The binder covers a largely helical patch on a phage ABA sandwich domain-containing protein from the Bacillus cereus group. Methionines, leucines and a tryptophan make much of this surface oily, with charged side chains alongside.

The target sequence, possibly one domain of the protein: MTNREIDNLVAEKILEWDEKDFAMMALLTGTNPDFSPSTRMQDAELIKIKLSDNFTFELNTKGKDKEAIFWSKDTETGFGGSDETEAMAICLAGLKAVGTDLSEVA

The starting design, an 80-residue minibinder: SLTRREVADIILRAAELLREQPVDVDEDVVVEAVVEMLRTLGYPEPSDEVIDLAKAAYRARRGGEREFREKLRDFARRSQ

A model of the two together, with the target as the first chain:
């Protein structure tokens, strides 16, 4: 998956944008949304905020990689994602936490 | 066609998206986006009041969100 595809999945699956939300953002930006959580940390922080009701967040550094984990408060299950960048790691972990199948990405 | 509440909901959602996303847009772009969204959804001739509400949605990013929401609520409640 490209960064754009990850960003769109985050908007849809985590932030719960519907068709009107995507259309409004396209009109506001004149392009595809300027929302880039896979590359921009301030956008990735929105994932942490949105999920904070049901998850706690953990970040680990493992060599060149960042590992983000969202821990379910209810089940204590961890949903992890890894990437060289923290922003992408947060996206991958967040998408797994909300039940998005990323097997085709990996 | 759109009810006054539906128009207000669209404008409110634009303001929410602007707050959530650090888009670098001017007031004119916000107004044009709201107007085009309304036209697409069946409100092709927005009144000056609706245009003023779209401007208020832009300005709410810098403060005055309570006043903005009050104006939207008052607009949505009118039966005309």
């Amino acid at each position: 998956m490209t960064n754009r595809e990850i960003d769109n999945l985050v908007a849809e699956k985590i932030l719960e944008w519907d068709e009107k939300d995507f259309a409004m953002m396209a009109l506001l930006t004149g392009t595809n949304p300027d929302f880039s959580p896979s590359t921009r940390m301030q956008d990735a922080e929105l994932i942490k905020i949105k999920l904070s009701d049901n998850f706690t967040f953990e970040l680990n550094t493992k060599g060149k990689d960042k590992e983000a984990i969202f821990w379910s408060k209810d089940t204590e299950t961890g949903f992890g994602g890894s990437d060289e960048t923290e922003a992408m790691a947060i996206c991958l972990a967040g998408l797994k936490a909300v039940g998005t199948d990323l097997s085709e990405v990996a | 066609s759109l009810t006054r509440r539906e128009v207000a909901d669209i404008i409110l959602r634009a303001a929410e998206l602007l707050r959530e996303q650090p888009v670098d847009v001017d007031e004119d772009v916000v107004v044009e986006a709201v107007v085009e969204m309304l036209r697409t959804l069946g409100y092709p001739e927005p009144s000056d009041e609706v245009i003023d509400l779209a401007k208020a949605a832009y300005r709410a990013r810098r403060g005055g969100e309570r006043e903005f929401r009050e104006k939207l609520r008052d607009f949505a409640r009118r039966s005309q």

All structures and changes in binding here are computed by a model, and none is measured. Each trial makes substitutions in the template, the best binder so far, and is compared with it.

## Trial 1: positions 18 and 37

Binder L18, in helix 1, rests on target L28, while M37, in helix 2, covers target A23, M24 and L27. What does L18Q + M37Y do?

It comes out far behind in the prediction, with no reliable pose. A polar amide and a rigid ring may fit poorly where oily, adaptable chains sat.

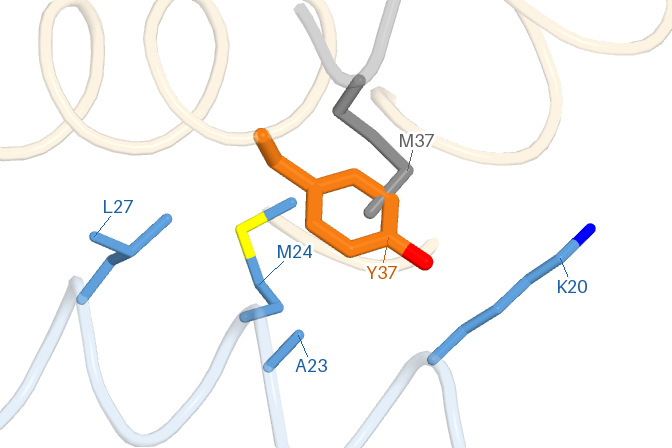
M37Y beside target K20, A23, M24 and L27, with the old side chain gray, the new one orange and target residues blue. The close-ups each come from a single predicted structure, whose polar contacts are dashed; the description keeps to bonds found in a majority of the models.

## Trial 2: positions 18 and 20

How does L18M + E20R fare, given that binder L18 meets target L28 and E20, also in helix 1, grazes target W17 and L46?

The prediction puts it far behind and cannot place it with confidence. Methionine keeps the oily character, so the charge reversal is a plausible but unproven cause.

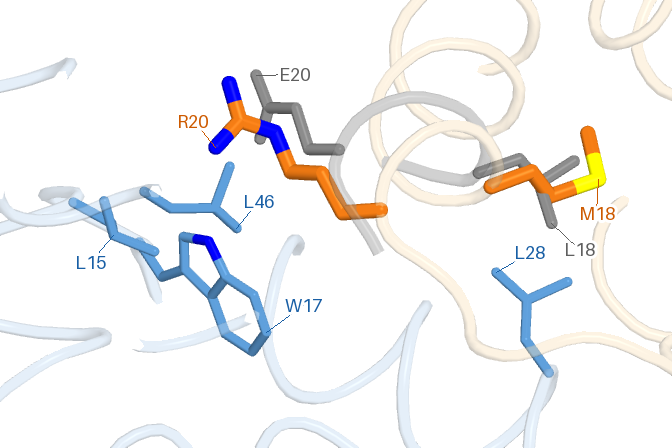
L18M and E20R overlaid near target L15, W17, L28 and L46.

## Trial 3: positions 29 and 33

In binder helix 2, V29 touches target L28, and A33 touches target L27 and L28. What follows from V29I + A33G?

This pair falls far behind in the prediction, and its docking is uncertain. Glycine removes a packing methyl group and may loosen the helix.

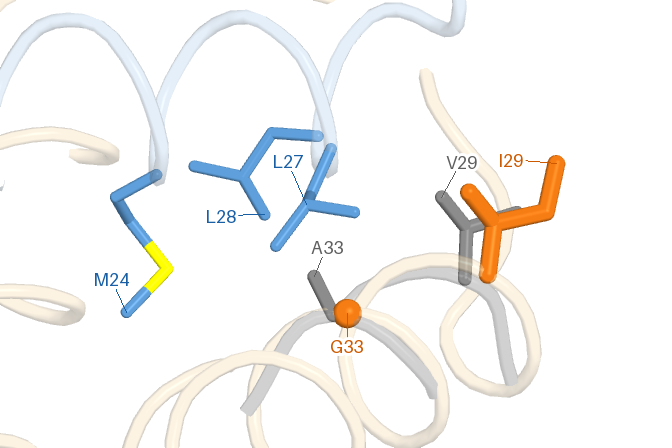
V29I and A33G overlaid near target M24, L27 and L28.

## Trial 4: positions 20 and 41

Binder E20 skims target W17 and L46, and L41, in helix 2, lies against target K20. Where does E20L + L41K land?

It lands far behind in the prediction, lacking a dependable pose. The new lysine may repel target K20, whose hydrocarbon stem leucine could simply lean on.

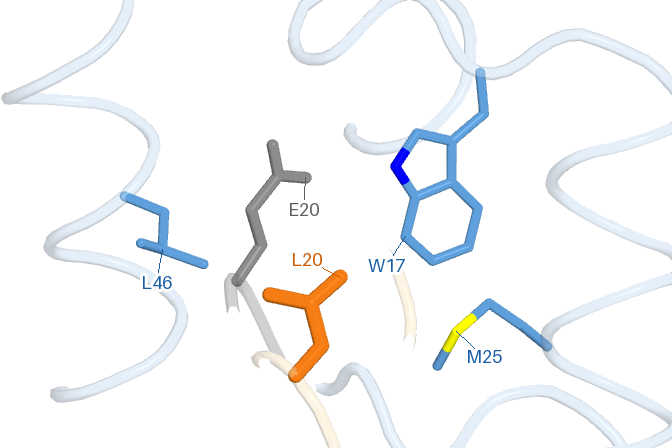
E20L overlaid near target W17, M25 and L46.

## Trial 5: positions 30 and 36

Along binder helix 2, V30 brushes target L28 and E36 rests on target L27. What is the effect of V30T + E36V?

No convincing complex emerges, and the variant comes out far behind in the prediction. Valine is shorter than glutamate and less suited to a helix, which may contribute.

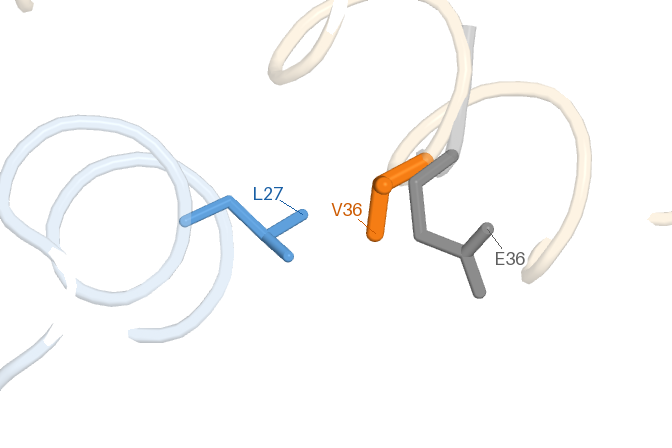
E36V overlaid near target L27.

## Trial 6: positions 10, 18 and 30

Binder I10, in helix 1, grazes target M24, while L18 meets target L28 and V30 brushes it. How does I10F + L18G + V30F compare?

It trails far behind in the prediction, without a trustworthy pose. Two bulky rings and a helical glycine could disturb the binder's own packing.

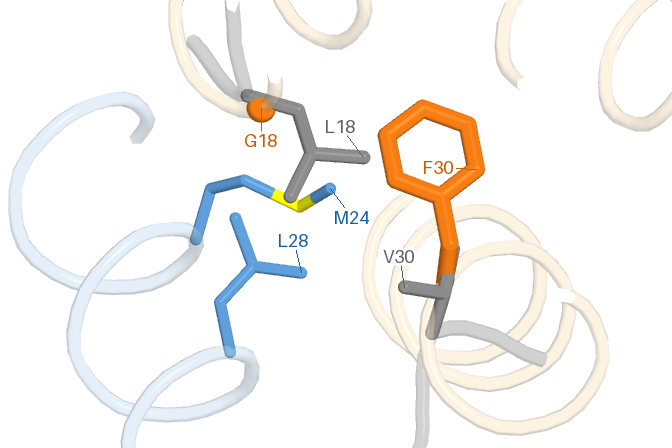
V30F and L18G beside target M24 and L28.

## Trial 7: positions 13 and 14

In binder helix 1, R13 forms a salt bridge with target D21, and A14 sits against target M24. What happens with R13L + A14G?

The prediction leaves it far behind, its placement unresolved. Leucine cannot pair with aspartate and glycine has no side chain to pack, so both may cost something.

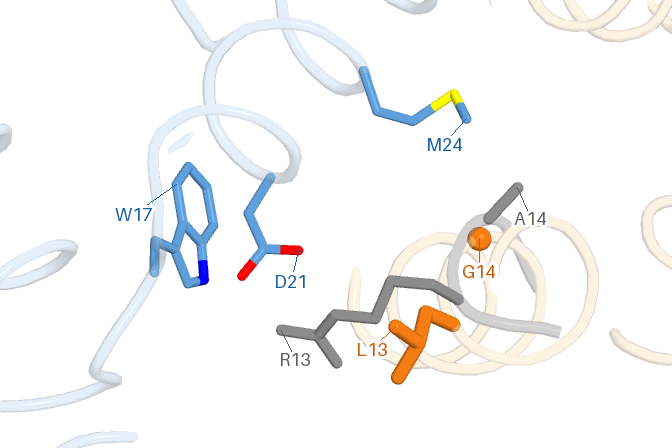
R13L and A14G overlaid near target W17, D21 and M24.

## Trial 8: positions 17 and 29

Binder L17, in helix 1, nestles among target W17, D21, M24 and M25, and V29 meets target L28. What comes of L17W + V29F?

The variant ends far behind in the prediction, with no secure docking. The rings may be too large for these sites.

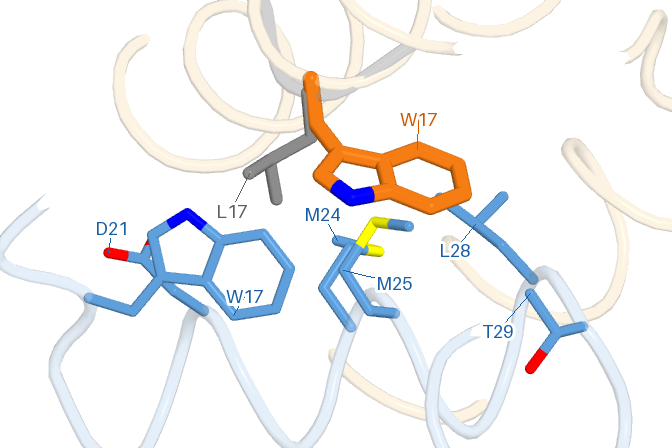
L17W overlaid near target W17, D21, M24, M25, L28 and T29.

## Trial 9: positions 10, 20 and 21

In binder helix 1, I10 grazes target M24, E20 skims target W17 and L46, and Q21 lies on target W17, M25 and F35. What does I10V + E20T + Q21Y do?

It comes out far ahead in the prediction and becomes the template. Binder Y21 keeps the glutamine's partners, adds target L15 and L46, and hydrogen-bonds to target W17. Binder V10 and T20 make only glancing contact, while V23 gains target M25 and L17 loses target W17 and D21. A ring filling an oily hollow is the likeliest explanation, though no trial isolates it.

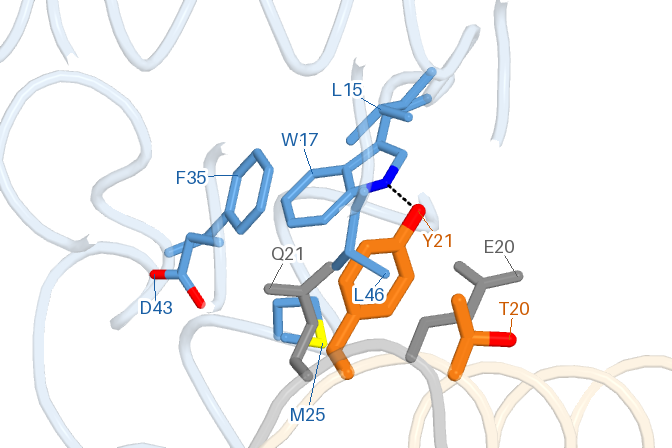
Q21Y and E20T beside target L15, W17, M25, F35, D43 and L46.

## Trial 10: positions 21 and 26

Binder Y21 fills that hollow and hydrogen-bonds to target W17, while D26, in the loop after helix 1, has no lasting target contact. How does Y21F + D26S fare?

It comes out behind in the prediction. Phenylalanine keeps the same packing partners but loses the hydrogen bond, and S26 stays clear of the target. This suggests the hydroxyl matters, although an effect on the loop remains possible.

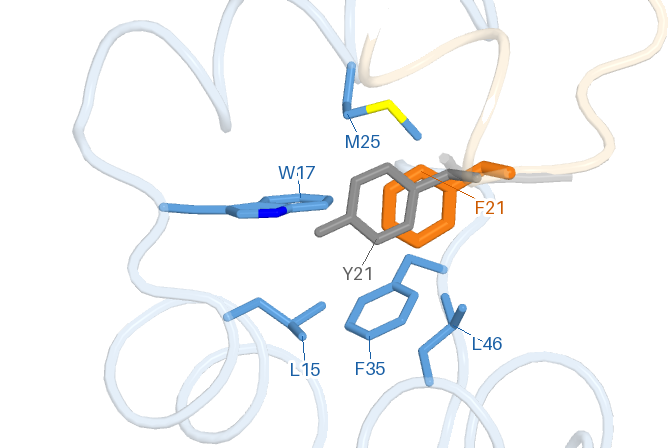
Y21F beside target L15, W17, M25, F35 and L46.

## Trial 11: positions 22 and 23

In the same binder loop, P22 rests on target Q42 and V23 on target M25 and T29. What follows from P22K + V23L?

The pair moves ahead in the prediction and is carried forward. Binder L23 also reaches target L28, while K22 only brushes target I49 and S52. Binder Y21 trades target F35 for K50, and L18 leaves target L28. Leucine's longer reach probably helps, and removing proline may let the loop resettle.

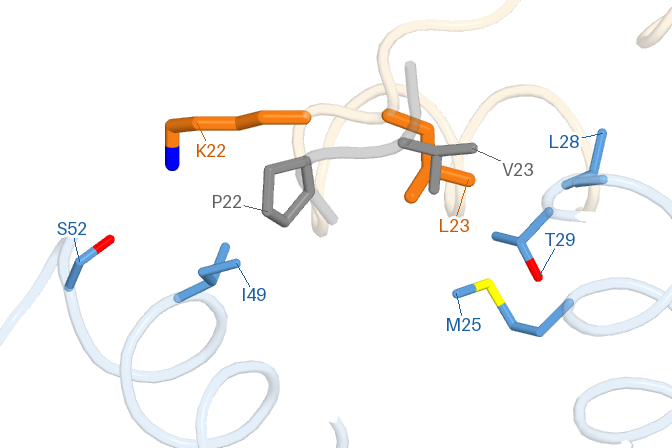
V23L and P22K overlaid near target M25, L28, T29, I49 and S52.

## Trial 12: positions 17, 22 and 34

Binder L17 now covers target M24, M25 and L28, K22 brushes target I49 and S52, and V34, in helix 2, grazes target M24. Where does L17Y + K22Q + V34A land?

It finishes far behind in the prediction, with no credible pose. As with tryptophan, a ring at binder position 17 may crowd the interface.

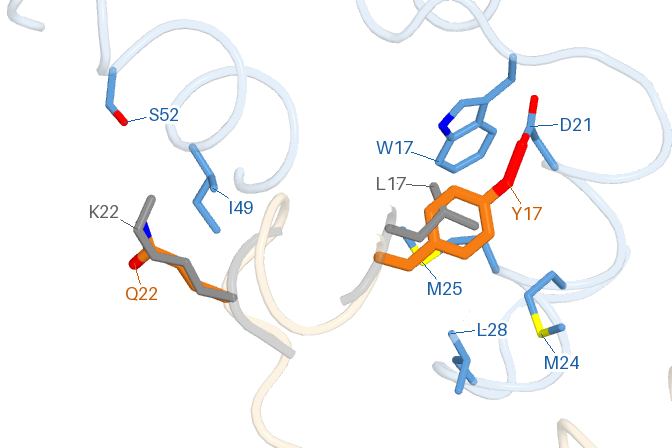
L17Y and K22Q beside target W17, D21, M24, M25, L28, I49 and S52.

## Trial 13: positions 13 and 36

Binder R13 pairs with target D21, and E36 leans on target L27. How does R13Y + E36L compare?

The prediction places it far behind. Binder L36 still meets target L27, but Y13 lies on target K20 with no salt bridge. The binder shifts, parting its Y21, V29 and L41 from target L15, L28 and K20 respectively. The charge pair may have helped hold it in register.

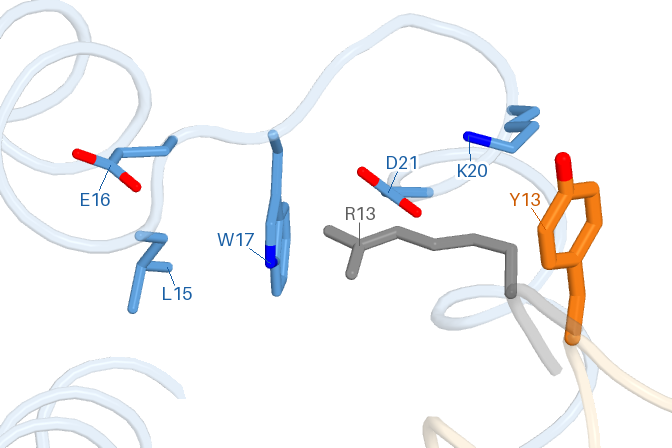
R13Y beside target L15, E16, W17, K20 and D21.

## Trial 14: positions 20 and 23

Binder T20 now touches target K50, and L23 covers target M25, L28 and T29. What is the effect of T20Q + L23G?

The variant drops far behind in the prediction. Binder Q20 hydrogen-bonds to target W17, but Y21 loses its own bond there and its packing on target L15 and W17. Glycine makes no lasting contact. The new bond apparently cannot repay the lost packing.

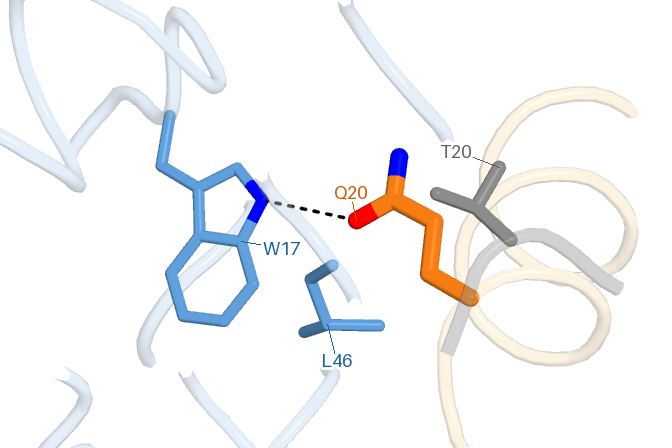
T20Q overlaid near target W17 and L46.

## Trial 15: positions 16 and 56

Neither binder E16, in helix 1, nor A56, in helix 3, has a lasting target contact. What happens with E16R + A56L?

It comes out ahead in the prediction and becomes the template. Both new residues stay off the target, but binder R13 gains a salt bridge to target D18 and packs against target K20, despite their like charges. The effect seems indirect: replacing a nearby glutamate may free R13 to face the target, or leucine may firm up the fold.

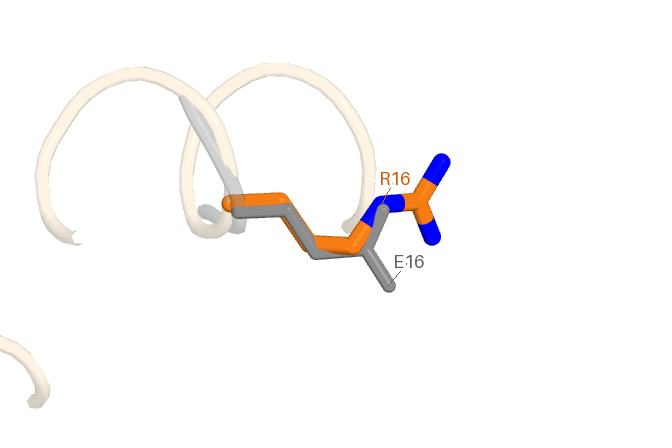
E16R, with no target residue close enough to draw.

## Trial 16: positions 13, 22 and 29

Binder R13 bridges target D18 and D21, K22 brushes target I49 and S52, and V29 meets target L28. What comes of R13E + K22M + V29I?

This set sits far behind in the prediction. Binder I29 keeps target L28 and M22 drifts out of contact, while E13 loses both salt bridges and brings negative charge close to target D21. That reversal is the likeliest cause.

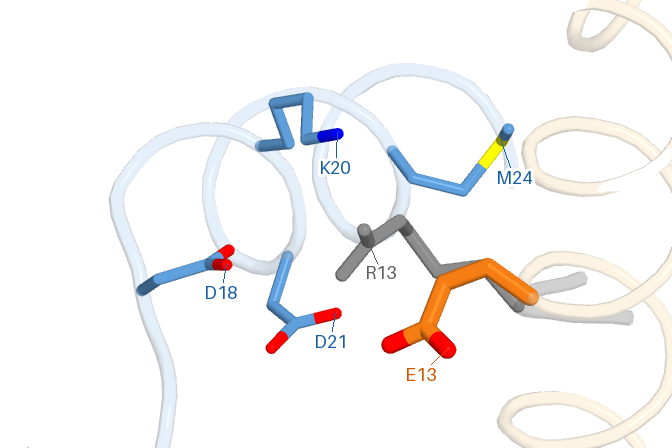
R13E beside target D18, K20, D21 and M24.

## Trial 17: positions 17 and 21

Binder L17 covers target M24, M25 and L28, while Y21 meets target L15, W17, M25, L46 and K50. How does L17E + Y21R fare?

The prediction finds no firm pose and puts it far behind. Burying charges against these mostly oily surfaces is probably costly.

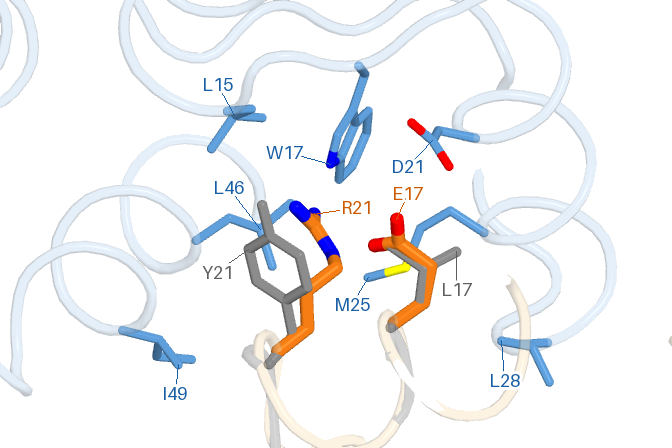
Y21R and L17E overlaid near target L15, W17, D21, M25, L28, L46 and I49.

## Trial 18: positions 29, 37 and 40

In binder helix 2, V29 meets target L28, M37 spans target K20, A23, M24 and L27, and T40 has no lasting contact. What does V29T + M37L + T40S do?

It comes out about level in the prediction, and the template stays. Binder T29 keeps target L28, L37 retains only target M24, and S40 stays clear. Binder Y21 gains target I49 as R13 loses target M24. This flank seems to tolerate side chains of similar size.

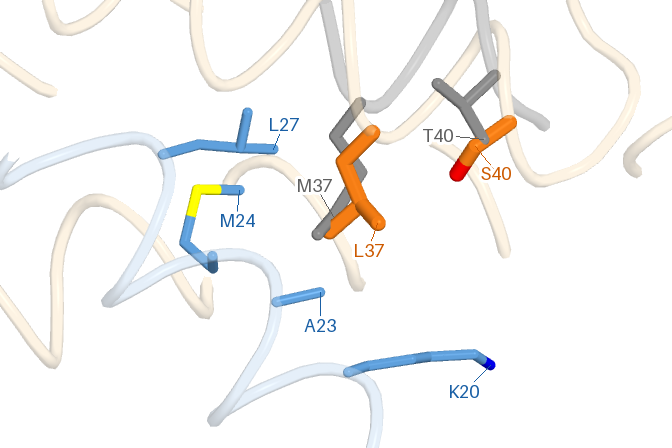
M37L and T40S near target K20, A23, M24 and L27.

## Trial 19: positions 17, 21 and 23

Binder L17 and L23 share target M25 and L28, and Y21 occupies its hollow, bonded to target W17. Where does L17V + Y21F + L23I land?

It comes out far behind in the prediction. Binder V17 and I23 keep their predecessors' partners, with V17 adding target W17, but F21 loses the hydrogen bond and touches only target W17 and L46. Without its hydroxyl, and with differently branched neighbours, the ring probably seats less well.

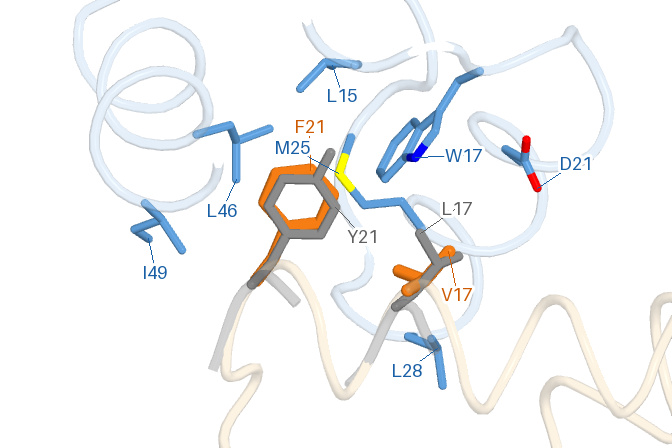
Y21F and L17V beside target L15, W17, D21, M25, L28, L46 and I49.

## What this target wants

The best design is the template from trial 15, which carries I10V + E16R + E20T + Q21Y + P22K + V23L + A56L and comes out far ahead of the start in the prediction.

Its sequence: SLTRREVADVILRAARLLRTYKLDVDEDVVVEAVVEMLRTLGYPEPSDEVIDLAKLAYRARRGGEREFREKLRDFARRSQ

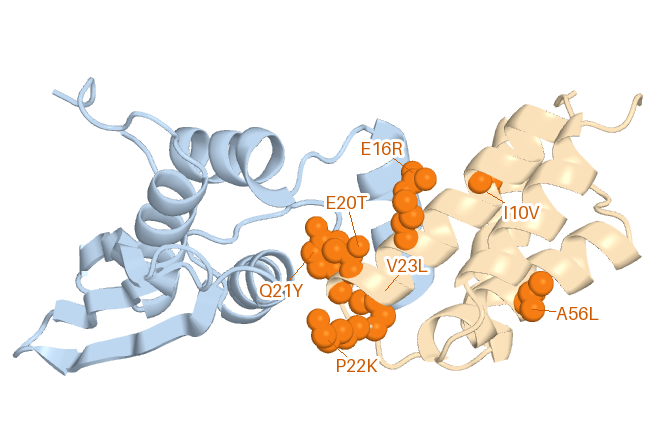
The whole final complex, with the target pale blue, the binder pale orange and side chains that differ from the start as orange spheres.

Because substitutions always come in groups, the lessons for single positions are inferences. The predictions favor tyrosine at binder position 21, packing among target L15, W17, M25, L46 and K50 and hydrogen-bonding to W17. They favor leucines at binder positions 17 and 23, over the oily ridge of target M24, M25 and L28, and arginine at 13, facing target D18 and D21.

Around these anchors, the favored binder has alanines at 14 and 33, a compact residue at 29, methionine or leucine at 37, and an uncharged leucine at 41 beside target K20. The predictions disfavor variants that put rings or charge at binder position 17, remove the hydroxyl at 21 or the positive charge at 13, or bring glycine into the contact face.